# Side-chain substitutions in a minibinder against a TolC family protein

The target is a TolC family protein from unclassified Syntrophobacteraceae.

Target sequence: MDAIRKTQEDFPRQIRVQVEDAGRQLEVARANLKTAQVAVAQAEENRRITLVQYREQVIVFSEVLDAEVSLTRARTSHAEALYGYQLAWVDLERTTGGPLPPPTAPTGSLEPRQAAESNR

Starting binder sequence: MSEFKEKFEELEDEILETLKKASKKFDHIEKKAADNGGPDVDDFEDLRNYFRNLGKQAEELAELQKEWEEEDEKDRKKKKLKKKRKLKD

All structures and binding changes described here are computed predictions, and none has been checked by experiment.

## Step 1

The binder carrying E30→T/G38→M/F44→V is predicted to bind better than the starting design and becomes the running best. Loop residue G38 only grazes target Q86, whereas methionine lies against Y83, Q86 and L87. In helix 1, T30 gives up a salt bridge to target R75, and in helix 2, V44 loses target Y83.

The pose shifts too: binder V41 and L47 gain target Y83 and T76, respectively, while binder S23 loses its hydrogen bond to target R75. New nonpolar packing may outweigh the losses, but no single substitution can be credited.

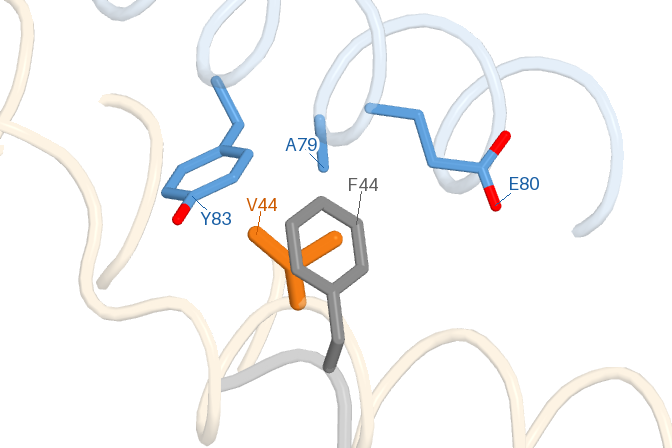
F44→V beside target A79, E80 and Y83, with the old side chain gray, the new one orange and target residues blue. Only one of the repeated predictions is pictured each time, with dashes for its possible hydrogen bonds; a bond that most other predictions lack is treated as absent in the text.

## Step 2

Predicted affinity falls sharply with A33→S/L47→I/R48→Q. In the running best, A33 meets target L82, L47 and R48 meet target T76, and R48 forms a salt bridge with target E80. The variant has no reliable pose, so added polarity, altered shape and lost charge all remain possible causes.

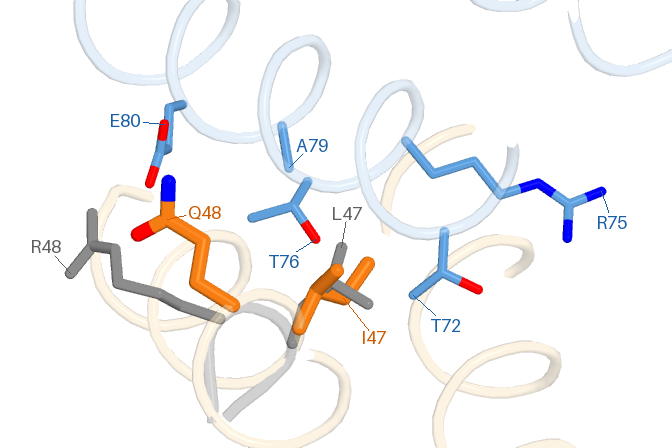
L47→I/R48→Q overlaid on the earlier pose, near target T76 and E80.

## Step 3

V41→I/L47→F/A58→M gives a much poorer predicted binder. The original helix 2 residues touch target Y83, T76 and L65, respectively. Every replacement is larger, which suggests crowding, although the new contacts are too uncertain to read.

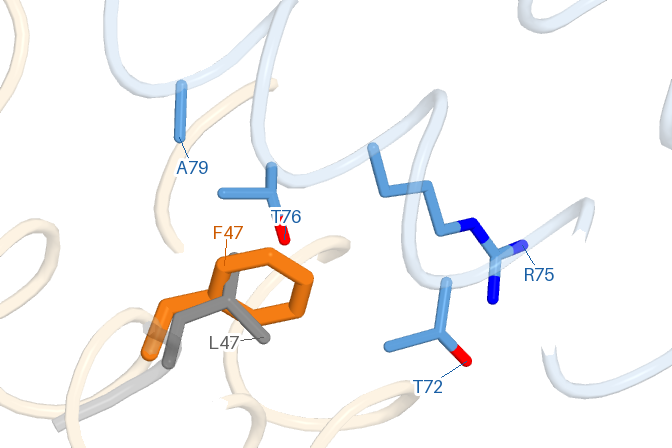
L47→F with target T72, R75, T76 and A79.

## Step 4

R48→K is predicted to be harmless but brings no gain, so R48 stays. Like arginine, lysine rests against target T76 and E80 and forms a salt bridge with E80. Either long, positive side chain appears to serve.

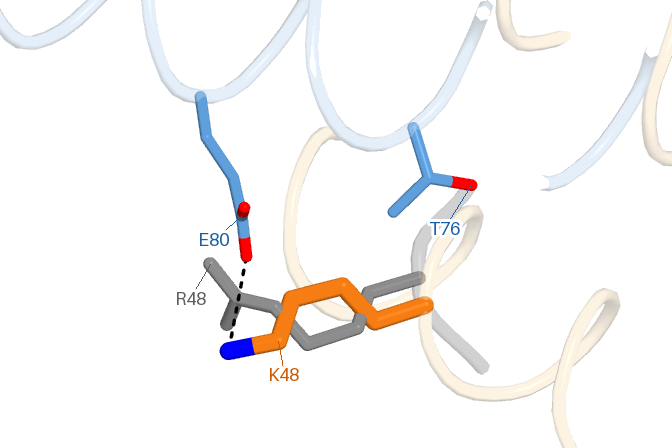
R48→K beside target T76 and E80.

## Step 5

L47→K scores far below the running best. Leucine sits against target T76, and the lysine variant cannot be placed with confidence. The likely cost is putting a charge where a nonpolar side chain covers the target helix.

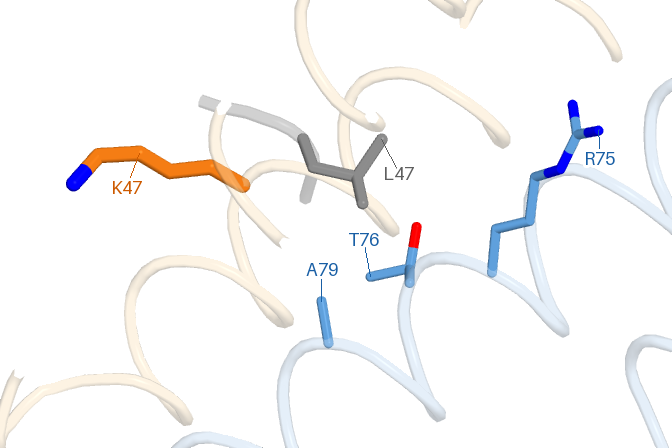
L47→K superimposed on the earlier pose, with target R75, T76 and A79.

## Step 6

A33→G/V44→I/A58→E is predicted to be very harmful. The original residues contact target L82, E80 and L65, respectively, and no dependable pose emerges for the variant. Glycine may loosen helix 1, isoleucine may crowd its neighbors, or glutamate may suit the target leucine poorly.

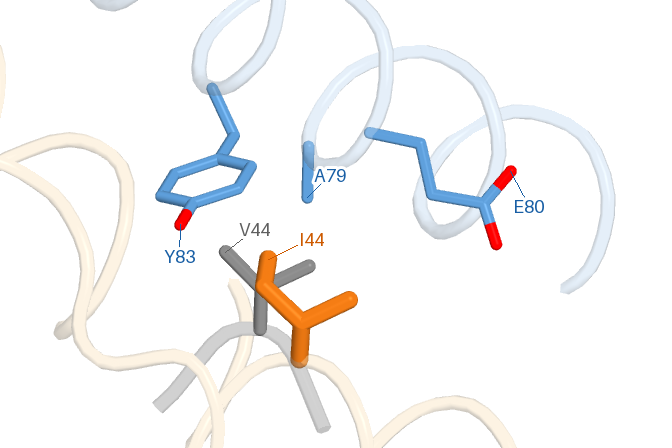
V44→I near target A79, E80 and Y83.

## Step 7

With P39→I, predicted affinity rises greatly, and the variant becomes the running best. Proline in this binder loop touches only target L82. Isoleucine reaches L82, Y83 and Q86, and its backbone forms a hydrogen bond with Q86.

Replacing proline frees a backbone NH and supplies a projecting hydrophobic side chain, and both may contribute. The gain comes even though binder V44 loses contact with target A79.

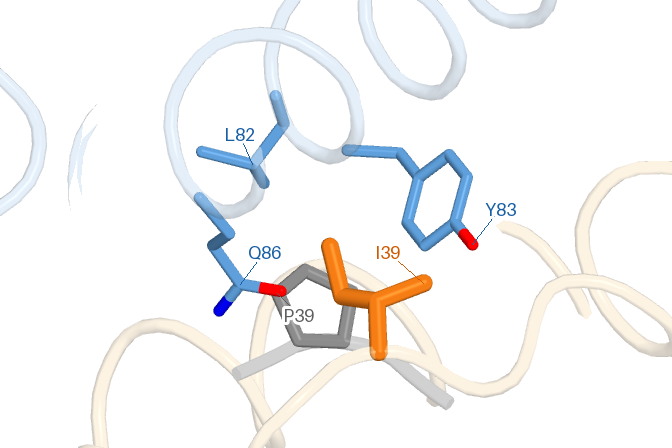
P39→I with target L82, Y83 and Q86.

## Step 8

The K31→R/F51→N/A58→V variant is predicted to bind worse. In helix 2, F51 spans target T72 and R73, but asparagine keeps only T72. Binder position 58 trades target L65 for V69, and position 31 makes no lasting contact in either form. Lost aromatic packing is a plausible cause, though it is not isolated.

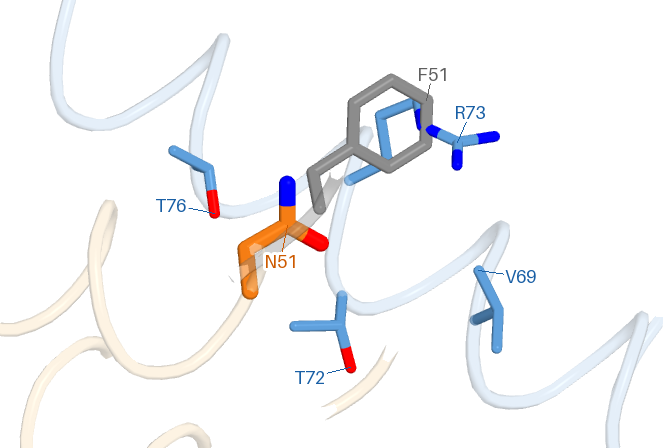
F51→N beside target V69, T72, R73 and T76.

## Step 9

V41→M scores about level with the running best and is not kept. Both side chains lean on target Y83 from the start of helix 2, so the extra length seems to add little.

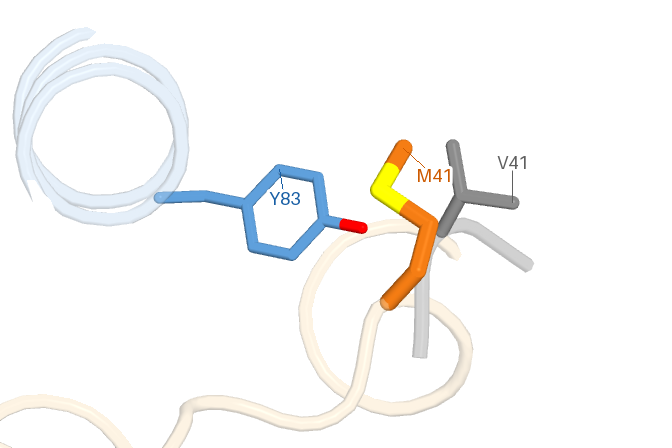
V41→M next to target Y83.

## Step 10

Predicted affinity is essentially unchanged by R85→F, and R85 stays. Near the binder's C terminus, neither side chain makes steady contact with the target.

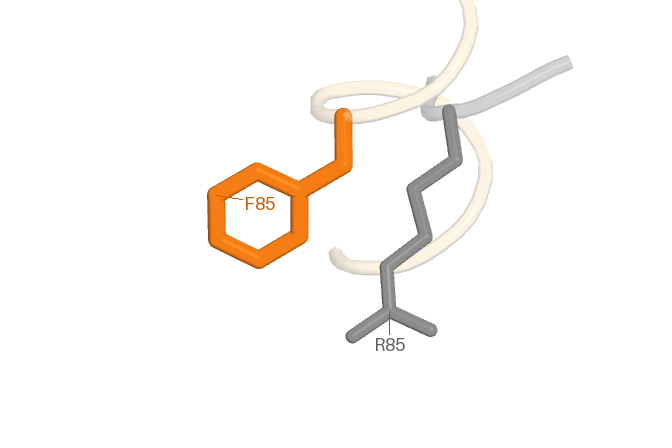
R85→F with the old binder overlaid on the new pose and no target residue close enough to draw.

## Step 11

L16→P/L19→Y/L47→P makes a far poorer predicted binder. In the running best, L19 meets target E68 and L47 meets T76, while L16 has no stable target partner. The variant's pose is uncertain. Proline lacks the NH needed for helical hydrogen bonding, so one in each helix may damage the fold itself.

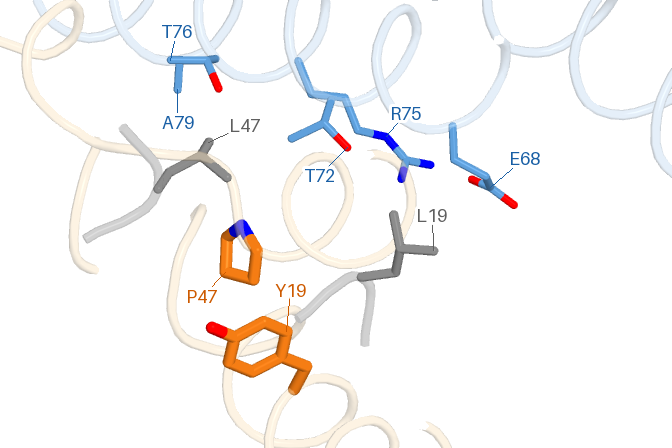
L19→Y/L47→P overlaid on the earlier pose, near target E68, T72 and T76.

## Step 12

T30→Q/I39→H/F51→Q is predicted to bind much worse. Binder Q30 gains a hydrogen bond to target H78, and H39 makes one to Q86. However, H39 loses target L82, Q51 loses target R73, and binder M38 no longer covers Q86. The polar contacts apparently fail to repay the lost packing.

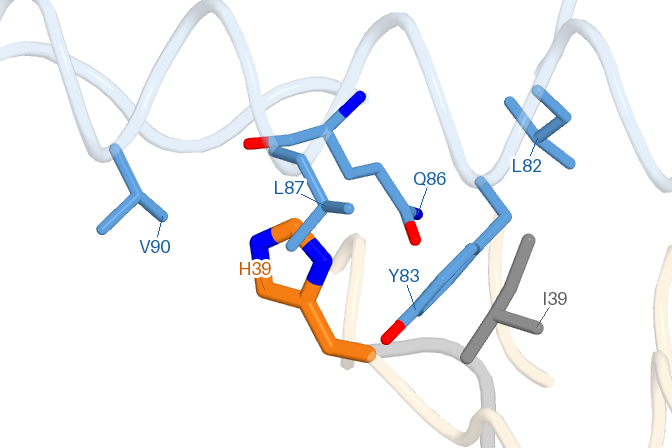
I39→H among target L82, Y83, Q86 and L87.

## Step 13

On its own, L47→I is predicted to be strongly harmful. Leucine's contact with target T76 gives way to a complex with no trustworthy pose. Isoleucine matches leucine in size and hydrophobicity but branches nearer the backbone, so shape probably matters here. This substitution could by itself account for step 2.

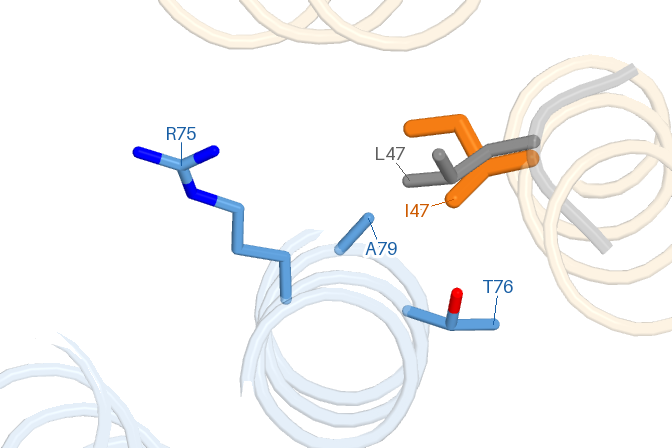
L47→I superimposed on the earlier pose, beside target R75, T76 and A79.

## Step 14

E12→M/A34→V/D35→L, all in helix 1, scores below the running best. Binder M12 keeps the contact with target F61, V34 picks up target T107 outside the main site, and position 35 remains without a steady partner. These contacts do not explain the decline.

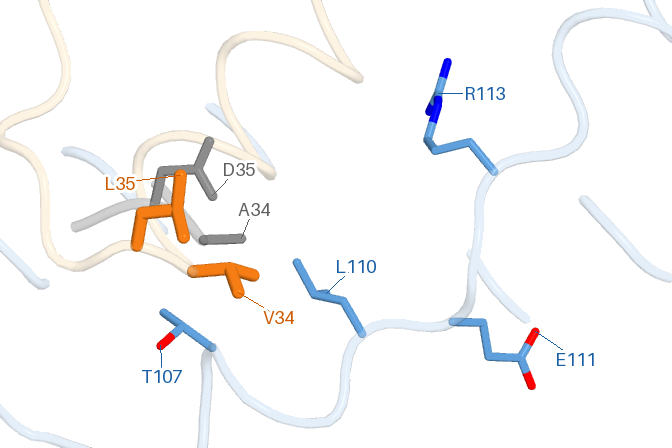
A34→V/D35→L near target T107, L110, E111 and R113.

## Step 15

Predicted affinity falls steeply with S23→N/F26→V/R48→A. In the running best, S23 brushes target R75, F26 lies against target R75 and H78, and R48 pairs with target E80. The variant cannot be positioned reliably. Alanine cannot form the salt bridge, but either helix 1 substitution could also be responsible.

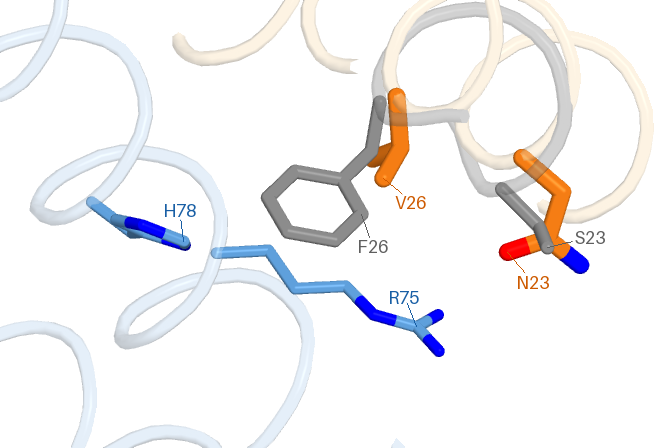
S23→N/F26→V overlaid on the earlier pose, with target R75 and H78.

## Step 16

F26→S/G37→E/Q65→S is predicted to bind about as well as the running best and is not carried forward. Binder S26 keeps target R75 but loses H78, and S65 gives up a marginal contact with target S62. Binder E37 preserves the hydrogen bond to target Q86, which uses its backbone. Unless the other substitutions compensate, the F26 ring is dispensable, so its loss alone is unlikely to explain step 15.

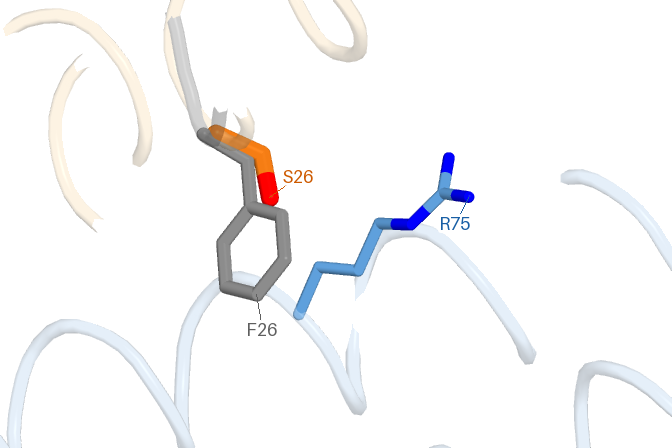
F26→S beside target R75, with the old binder overlaid on the new pose.

## Step 17

I15→D yields a much poorer predicted binder. From helix 1, isoleucine nestles against target F61 and L65, whereas the aspartate variant has no convincing pose. This hydrophobic patch probably offers a carboxylate nothing in return for shedding water.

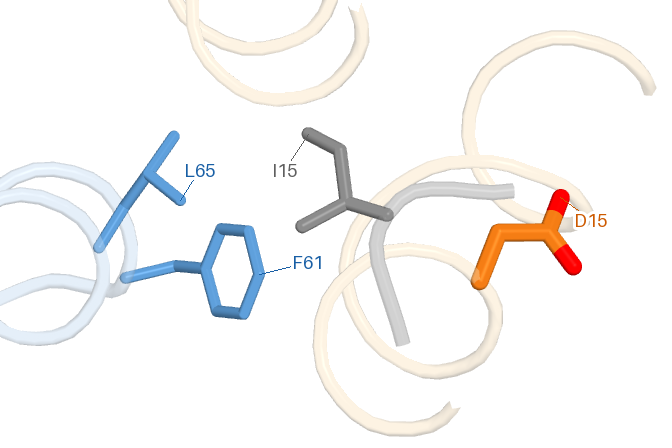
I15→D superimposed on the earlier pose, near target F61 and L65.

## Step 18

L54→K is predicted to be highly harmful. Leucine in helix 2 covers target V69 and T72, and with lysine the binding arrangement is unresolved. As in step 5, a charge seems ill suited to a closely packed position.

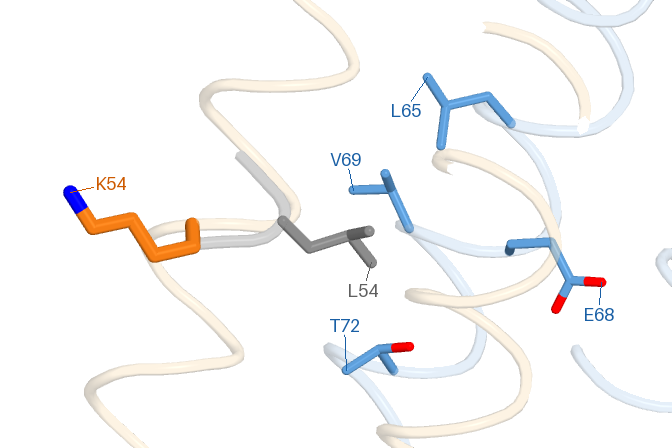
L54→K overlaid on the earlier pose, with target L65, E68, V69 and T72.

## The final design

The overall best is the design from step 7, which carries E30→T/G38→M/P39→I/F44→V. It is predicted to bind far better than the start, and its interface is modelled with confidence.

Final binder sequence: MSEFKEKFEELEDEILETLKKASKKFDHITKKAADNGMIDVDDVEDLRNYFRNLGKQAEELAELQKEWEEEDEKDRKKKKLKKKRKLKD

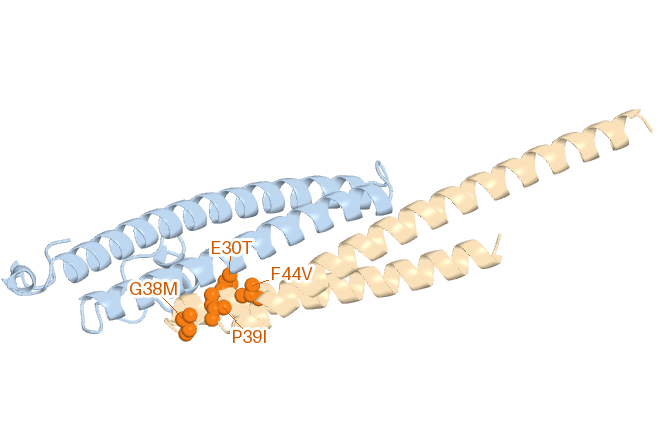
The final complex, with the target pale blue, the binder pale orange and side chains that differ from the start as orange spheres.

## What this target wants

The predictions favor nonpolar packing along the target's helical surface from F61 to L87. At one end, binder M38 and I39 cover target L82, Y83, Q86 and L87, while the backbones of binder residues 37 and 39 form hydrogen bonds with Q86. I39 has the clearest support, since its gain appears alone.

Along the binder helices, the favored residues are I15 against target F61 and L65, L54 against V69 and T72, and leucine in particular at position 47 against T76. Arginine or lysine at binder position 48 complements target E80. Keeping binder F51 aromatic and A33 and A58 as alanine also looks prudent, although that evidence comes from combined substitutions. Binder positions 41 and 85, and probably 37 and 65, allow some variation.

The predictions argue against charge at binder positions 15, 47 and 54, and against even the conservative L47→I. Less directly, they disfavor proline within the helices and trading hydrophobic packing for polar contacts.